The target is a PqqD family protein from Streptococcus.

Target sequence: MKIKSGYMLNKLGNQFVVVAIGDRSKEFQGMIKLNESASFLWKRLEEEMKQDQLVAALQAEYELSEEVARRDVEAFLAILSQQGILAE

Starting binder, an 89-residue minibinder: GEKERIEKLMEDFVKALEEILKKKGIIYEINEGYDKENEEYIILVFLIKDPDDLSDLAAFYVVVNEYKDDEKKLDELLEKFEKFLEKFQ

Predicted structure:
Amino acid sequence: MKIKSGYMLNKLGNQFVVVAIGDRSKEFQGMIKLNESASFLWKRLEEEMKQDQLVAALQAEYELSEEVARRDVEAFLAILSQQGILAE
Amino acid sequence: GEKERIEKLMEDFVKALEEILKKKGIIYEINEGYDKENEEYIILVFLIKDPDDLSDLAAFYVVVNEYKDDEKKLDELLEKFEKFLEKFQ
């Protein structure tokens, strides 16, 4: 799974915002707020990744149990899927 | 070439936009982007009312390449930006 082209991650103070650019901005005009851990997952998903790889990366970066990391990755991916942002 | 001309426009545009924002005391963030599919350069200007609460975040979007052949390019950009700022305040 991978983020579709045409999205840009922007750091604004202590938070992150994703906006669409180019032709994508005609389909999506909102802003998606991401916290630090979600921005970490976003950056990984700019390349092709499997869910287990995201879980492992989140575990290593934030010293989380597999169960907590998997729950957080699943929640994050669900939001991106609902917004139509994932290329699958 | 055309790339260097577009990059110069980006520099000029960012400088002019920042001057207005600083003069008005607006908290802002300007990011430069690149649209690979259309090979176009983008400027995003975020206006921030509260750095701890992004609920009122506003963004101004510029496709720099659209101004490459316009003799009054900066004036047109600034007119659009002033109208955008009226909505933010």

Every structure and binding effect described here is a model's prediction, and none has been measured.

## Round 1: L44F and L57F

Given L44F and L57F, the model expects binding to stay about the same. On the binder's second strand, Leu44 rests against the target's Met8 and Val19, and the larger Phe44 also reaches Asn10 and Ile21. On the third strand, Phe57 keeps leucine's contacts with the target's Leu12, Val17 and Met31 and adds Lys33. Other contacts come and go, including a lost hydrogen bond from binder Asn38 to target Asp23, so gains and losses may cancel. The starting design remains the template, the best design so far and the basis for the next round.

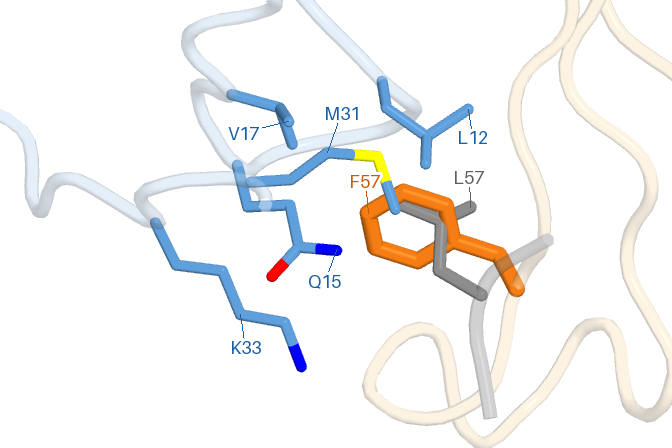
L57F near target Leu12, Val17, Met31 and Lys33, with the old side chain in gray, the new one in orange and target residues in blue. These views use one predicted model apiece and draw its polar contacts as dashes; a bond that most other predictions lack is treated as absent in the text.

## Round 2: E29N and E37R

Two changes are made to the binder, E29N and E37R, and the predicted outcome is a decline in binding. In the template, Glu29 on the first strand lies against target Leu12, while Glu37, in a loop, hydrogen-bonds to target Ser5 near the negatively charged Asp23. Arginine might seem a better neighbor for that aspartate, but the model cannot place this variant reliably, and neither mutation can be singled out. Both are dropped.

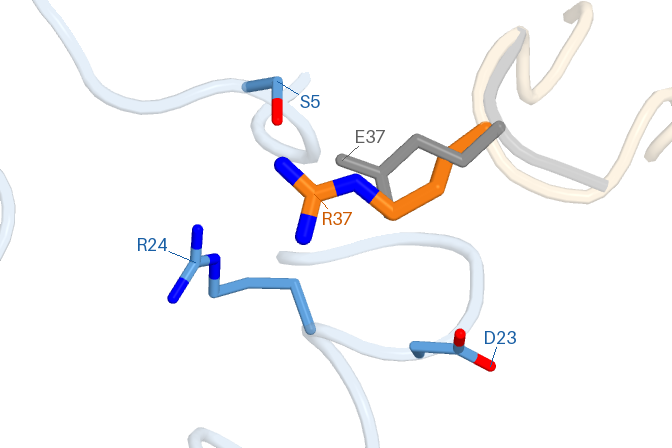
E37R near target Ser5, Asp23 and Arg24, with the variant laid onto the earlier design's pose.

## Round 3: E37F

The E37F form of the binder is predicted to grip the target less tightly. Phe37 touches the target's Ser5 but cannot make glutamate's hydrogen bond to it. Removing the negative charge near target Asp23 apparently does not compensate, which suggests that this polar loop site is a poor home for a hydrophobic ring. Glu37 stays.

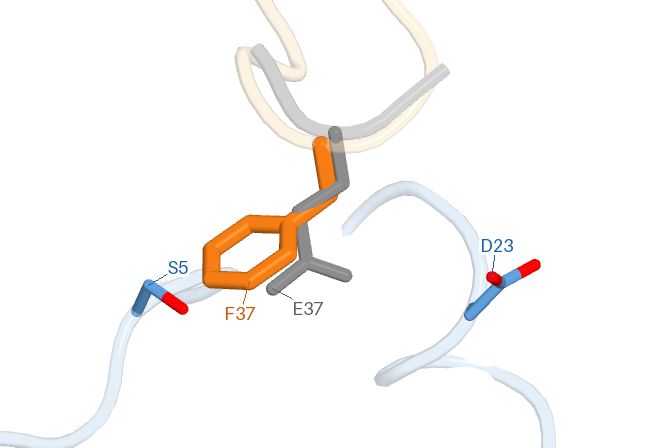
E37F beside target Ser5 and Asp23.

## Round 4: D35N

If D35N is engineered into this binder, the target is expected to find it a looser partner. Asp35, on the first strand, sits against the target's Gly22, whereas Asn35 only grazes Ile21 and Gly22. The two side chains are nearly the same size, and the slightly poorer contact is at most a partial explanation. The template is unchanged.

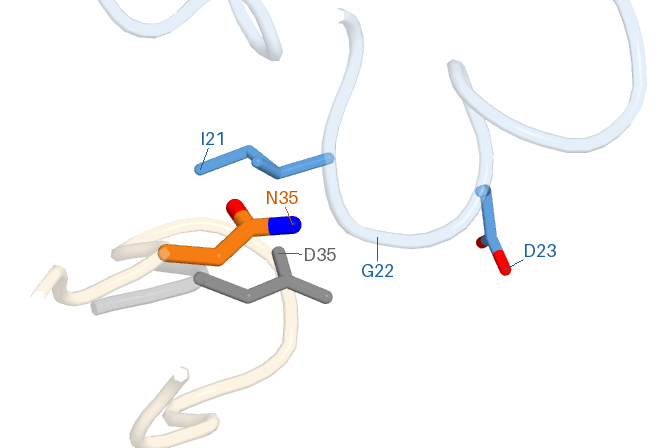
D35N near target Ile21, Gly22 and Asp23.

## Round 5: E29M and F46L

Together, E29M and F46L are predicted to strongly disfavor complex formation. The template's Phe46, on the second strand, covers the target's Asn10, Leu12 and Val19, with Glu29 also touching Leu12. The variant has no dependable modelled position on the target. Leucine may be too small to replace the broad aromatic ring, although Met29 could share the blame. Neither is kept.

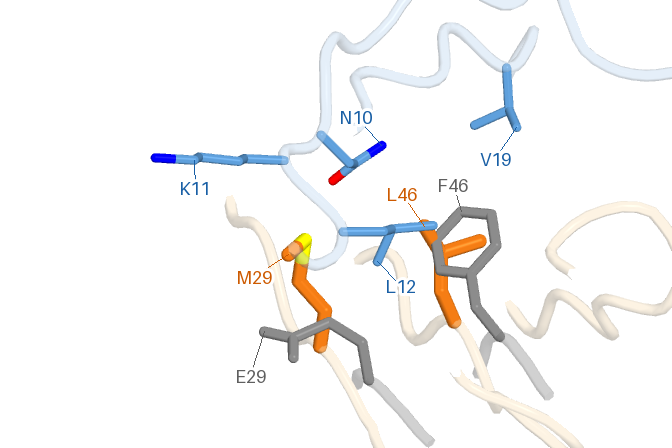
F46L and E29M with target Asn10, Lys11, Leu12 and Val19.

## Round 6: S55N and L57W

As a result of S55N and L57W, predicted affinity decreases. In a binder loop, Ser55 only brushes target Lys33, and Asn55 forms a hydrogen bond to it. Trp57 keeps leucine's contacts with target Leu12 and Met31 but loses Val17. Among other shifts, the binder's Asn31 trades its hydrogen bond to target Asn10 for one to the Lys11 backbone, and Asn38 lets go of target Asp23. The bulky indole may be unsettling the fit, but the mutations are not tested separately. Both are discarded.

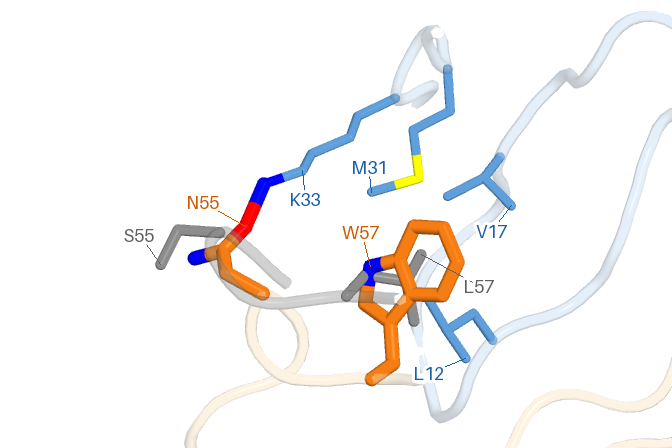
L57W and S55N with target Leu12, Val17, Met31 and Lys33.

## Round 7: I42V and L44F

Given I42V and L44F, the model expects improved binding. On the second strand, Ile42 has no consistent contact with the target, while the smaller Val42 meets Met8. Phe44 again extends from Met8 and Val19 to Asn10 and Ile21. The binder's Asn31 gains a hydrogen bond to the target's Lys11 backbone and Tyr61 gains one to Ser25, though Asn38 loses its bond to Asp23.

A smaller neighbor may help the ring settle onto this hydrophobic patch, or Phe57 may have masked its benefit in round 1. The double mutant becomes the template.

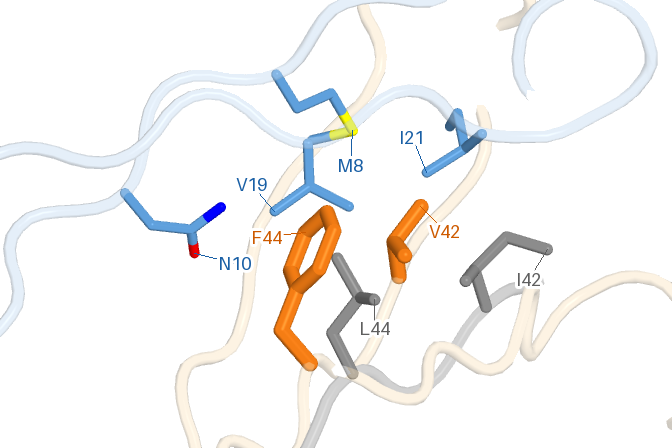
L44F and I42V against target Met8, Asn10, Val19 and Ile21.

## Round 8: Y61H

One change is made to the binder, Y61H, and the predicted outcome is an improvement. Tyr61, on the third strand, leans on the target's Ile21 and hydrogen-bonds to the Gly22 backbone and to Ser25. His61 preserves the Ile21 and Gly22 interactions and gives up Ser25. The contacts alone do not explain the gain, though a compact polar ring may fit more easily beside this target loop. His61 joins the template.

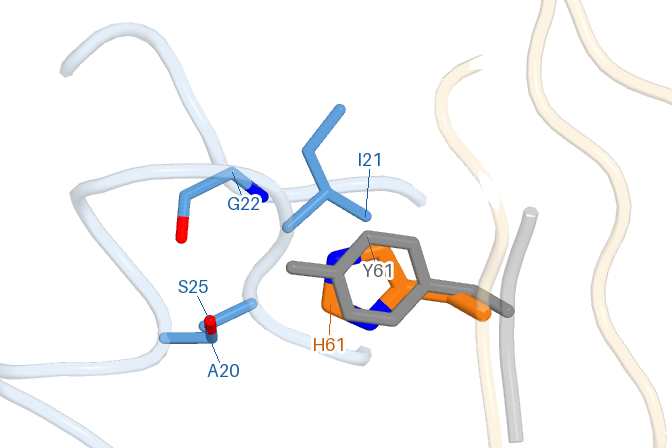
Y61H near target Ala20, Ile21, Gly22 and Ser25.

## Round 9: F46A

The F46A form of the binder is predicted to grip the target far less tightly. In the current template, Phe46 spans the target's Asn10, Leu12, Val19 and Met31. Alanine leaves only a methyl group in its place, and the model no longer settles on a convincing complex. This single mutation points to the ring as a hydrophobic anchor, in keeping with round 5. Phe46 is retained.

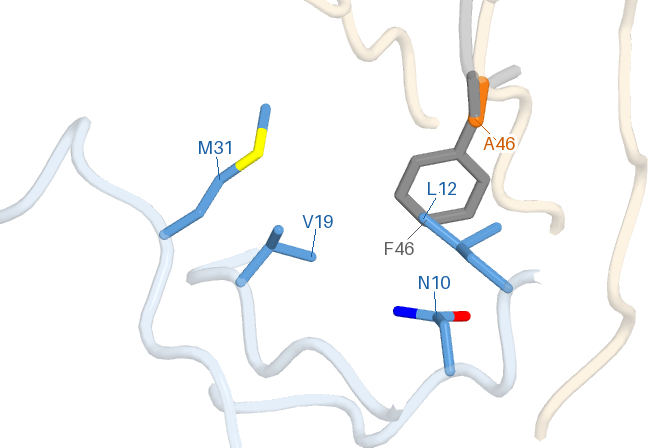
F46A with target Asn10, Leu12, Val19 and Met31.

## Round 10: L54I

If L54I is engineered into this binder, the target is expected to find it an essentially unchanged partner. Leu54, in a loop, touches target Gln15 and uses its own backbone to hydrogen-bond to Lys33. Ile54 keeps Gln15 and meets Lys33 through packing instead. This site seems to tolerate either aliphatic shape, and the template keeps leucine.

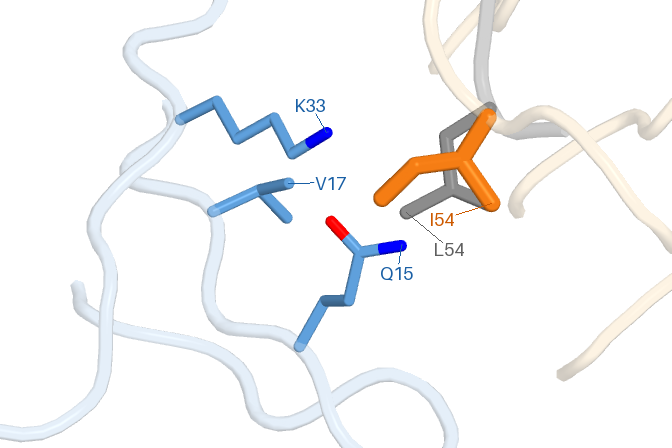
L54I near target Gln15, Val17 and Lys33.

## Round 11: F44L

The reversion F44L likely disfavors complex formation, according to the model. Leu44 still reaches the target's Met8, Val19 and Ile21 but loses Asn10. Nearby, binder Val42 parts from Met8, Asp35 parts from Ile21, and Asn31 loses its bond to the Lys11 backbone, although Glu37 regains one to Ser5. This round isolates Phe44 as useful in the current template, probably because the ring fills the patch and supports neighboring contacts. Phe44 stays.

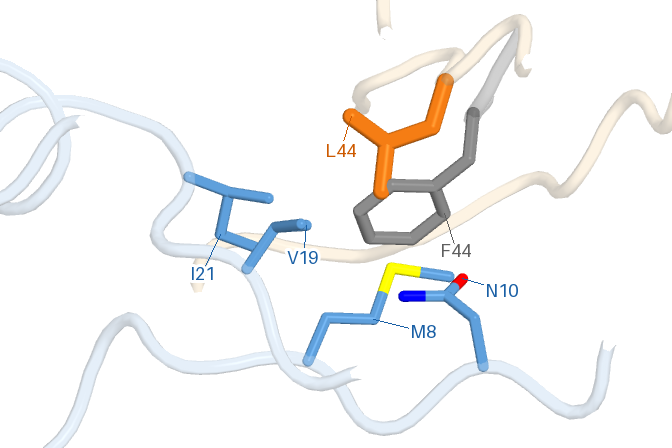
F44L against target Met8, Asn10, Val19 and Ile21.

## Round 12: N31D and G33F

As a result of N31D and G33F, predicted affinity falls sharply. Both positions lie on the first strand, where Asn31 hydrogen-bonds to target Asn10 and the Lys11 backbone, and Gly33 makes only glancing contact with Met8. The model gives no trustworthy arrangement for the variant. Aspartate lacks asparagine's side-chain hydrogen-bond donor, and phenylalanine adds bulk where there was none, so either could be responsible. Neither is carried forward.

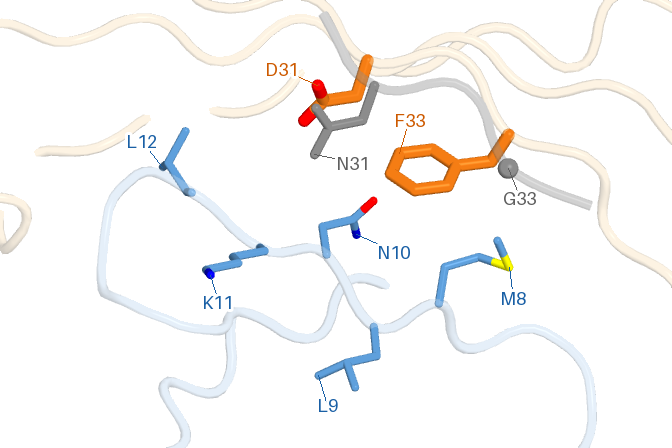
N31D and G33F beside target residues Met8 through Leu12.

## Round 13: E29R and Y34L

Given E29R and Y34L, the model expects largely unaltered binding. Arg29 lies against target Leu12 as glutamate does, and Leu34, like tyrosine on this first strand, hardly reaches Met8. Binder Glu37 loses its contact with target Ser5. Since the charge at position 29 is reversed with little net effect, the contact with Leu12 may depend mainly on the side chain's carbon stem. The template stands.

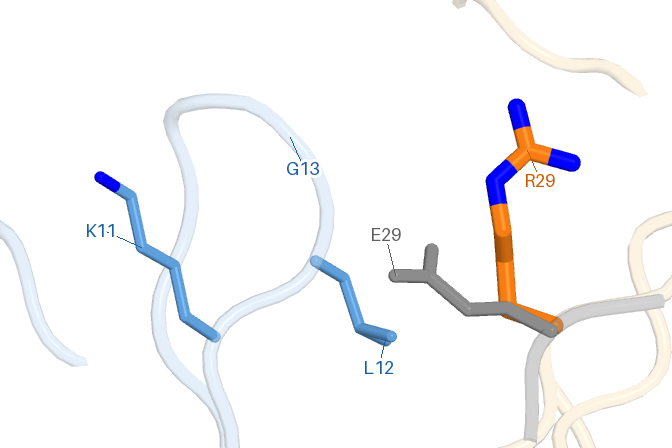
E29R near target Lys11, Leu12 and Gly13.

## Round 14: E29Q and D35Y

Two changes are made to the binder, E29Q and D35Y, and predicted binding improves. Gln29 keeps the contact with target Leu12 and adds a hydrogen bond to the Lys11 backbone. Where Asp35 touches only Ile21, Tyr35 lies against both Met8 and Ile21 and hydrogen-bonds to the target's Gly6 backbone. Binder Glu37 also recovers its hydrogen bond to Ser5.

Each new side chain combines packing with a bond to the target's main chain. Tyrosine offers a reach and a nonpolar surface that Asn35 lacked in round 4, but the credit cannot be divided between the two mutations. Both enter the template.

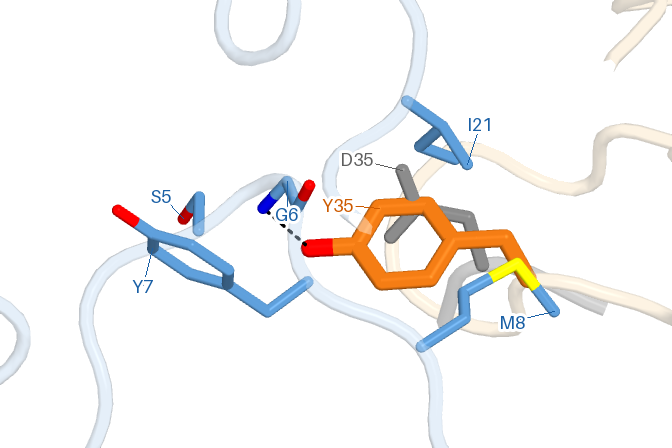
D35Y with target Ser5, Gly6, Tyr7, Met8 and Ile21.

## Round 15: A59V

The A59V form of the binder is predicted to grip the target about as tightly as the template does. Ala59, on the third strand, touches target Val19, and Val59 also reaches Met31. There seems to be room for the larger side chain but little to gain, perhaps because the binder's Phe46 already covers both residues. Ala59 remains.

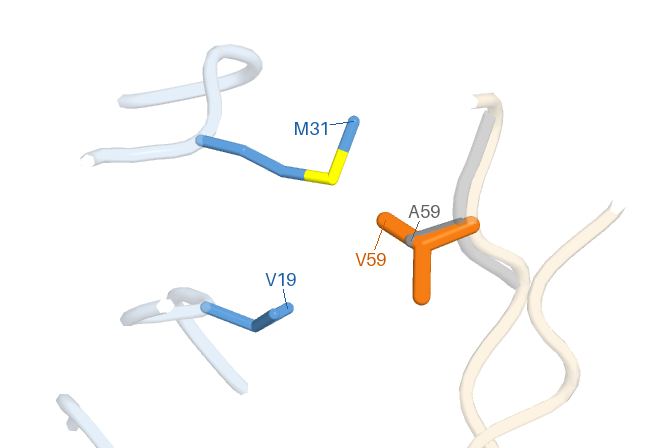
A59V beside target Val19 and Met31.

## Round 16: D75K

If D75K is engineered into this binder, the target is expected to find it much the same partner. Position 75 sits on the third helix, and neither aspartate nor lysine makes a lasting contact with the target. A charge reversal away from the interface appears to matter little, and it is not adopted.

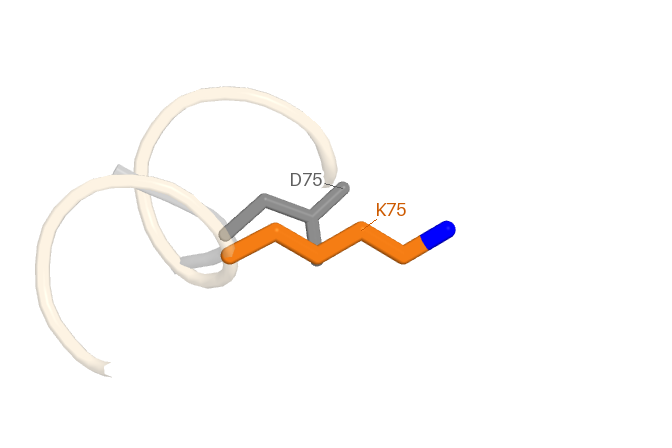
D75K, with no target residue close enough to be drawn.

## Round 17: K3E and N38K

In the model, K3E and N38K leave complex formation essentially unaffected. Position 3, on the first helix, does not engage the target with either side chain. Loop residue Asn38 bonded to target Asp23 in the starting design, but that bond is absent from this template, and Lys38 finds no partner either. Neither mutation is kept.

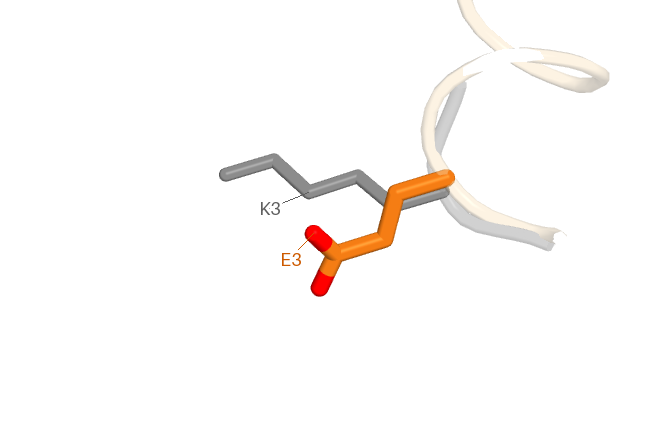
K3E, with no target residue near enough to appear.

## Round 18: G33Y and H61Y

As a result of G33Y and H61Y, predicted affinity drops steeply. Tyr33 presses against the target's Met8 and Asn10, where glycine only skims Met8. Tyr61 keeps histidine's interactions with Ile21 and the Gly22 backbone and adds packing and a hydrogen bond at Ser25.

More contact evidently need not mean a better fit. Round 8 already favors histidine at position 61, and a ring at position 33 may crowd the surface that Phe44 occupies, which would also fit round 12. Both mutations are rejected.

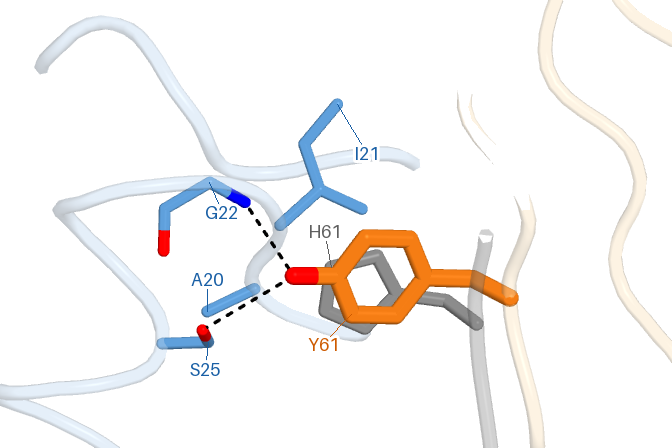
H61Y near target Ala20, Ile21, Gly22 and Ser25.

## Round 19: E37T and F46W

Given E37T and F46W, the model expects diminished binding. The shorter Thr37 loses glutamate's hydrogen bond to target Ser5. Trp46 retains phenylalanine's contacts with Asn10, Leu12, Val17, Val19 and Met31 and adds a hydrogen bond to Asn10, while binder Tyr35 gains contact with Gly6. Losing Glu37 is a plausible cause, as in round 3, but a cost from the larger ring cannot be excluded. The template is unchanged.

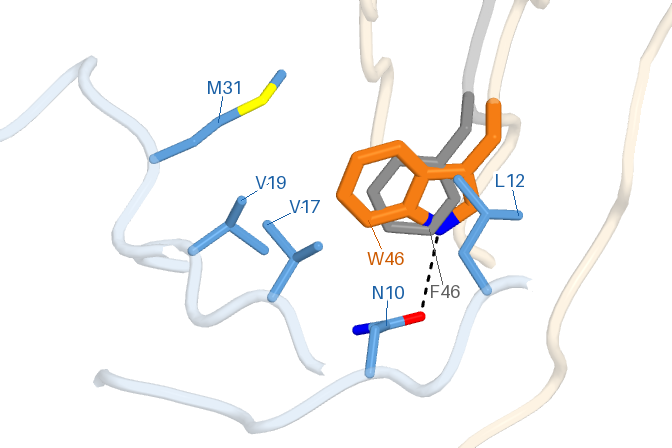
F46W against target Asn10, Leu12, Val17, Val19 and Met31.

## The final design

The best design is the template from round 14, carrying E29Q, D35Y, I42V, L44F and Y61H. It is predicted to bind far better than the starting design, and the model is confident about its interface.

Final sequence: GEKERIEKLMEDFVKALEEILKKKGIIYQINEGYYKENEEYVIFVFLIKDPDDLSDLAAFHVVVNEYKDDEKKLDELLEKFEKFLEKFQ

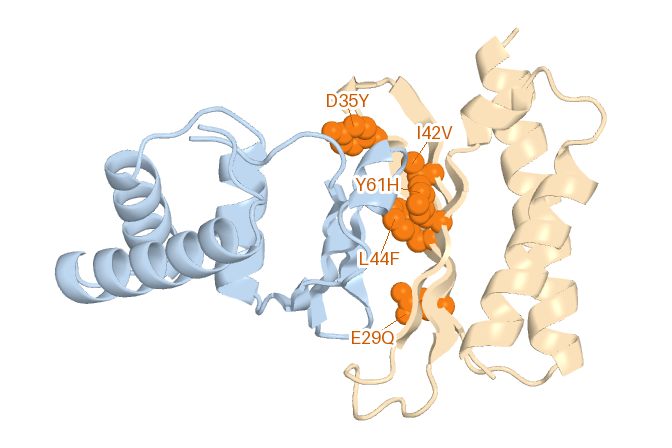
The whole final complex, with the target in pale blue, the binder in pale orange and the side chains that differ from the start as orange spheres.

## What this target wants from a binder

The predictions favor a binder whose strands cover the target's hydrophobic patch of Met8, Leu12, Val17, Val19, Ile21 and Met31. Phenylalanines at binder positions 44 and 46 form the core, and each has direct support from a single mutation. Aliphatic side chains complete the cover: Val42 at the target's Met8 and Ile21, Leu54 at Leu12 and Gln15, Leu57 at Leu12 and Met31, and Ala59 at Val19. Isoleucine at 54 and valine at 59 appear equally acceptable.

Around that core, the model favors side chains that can hydrogen-bond, often to the target's backbone. The binder's Gln29 and Asn31 engage the Lys11 backbone, with Asn31 also bonding to Asn10. Tyr35 reaches the Gly6 backbone, Glu37 reaches Ser5, and His61, preferred over tyrosine, reaches the Gly22 backbone. Gln29, Tyr35 and Val42 each arrive with a second mutation, so their individual worth is uncertain.

The predictions argue against shrinking Phe44 or Phe46, replacing Glu37, or putting asparagine at 35. Aromatic rings at 33, aspartate at 31 and tryptophan at 46 or 57 also call for caution, though they are seen only in double mutants. Charge changes away from the interface offer no predicted gain, and added contacts seem to help only where the larger side chain has room to fit.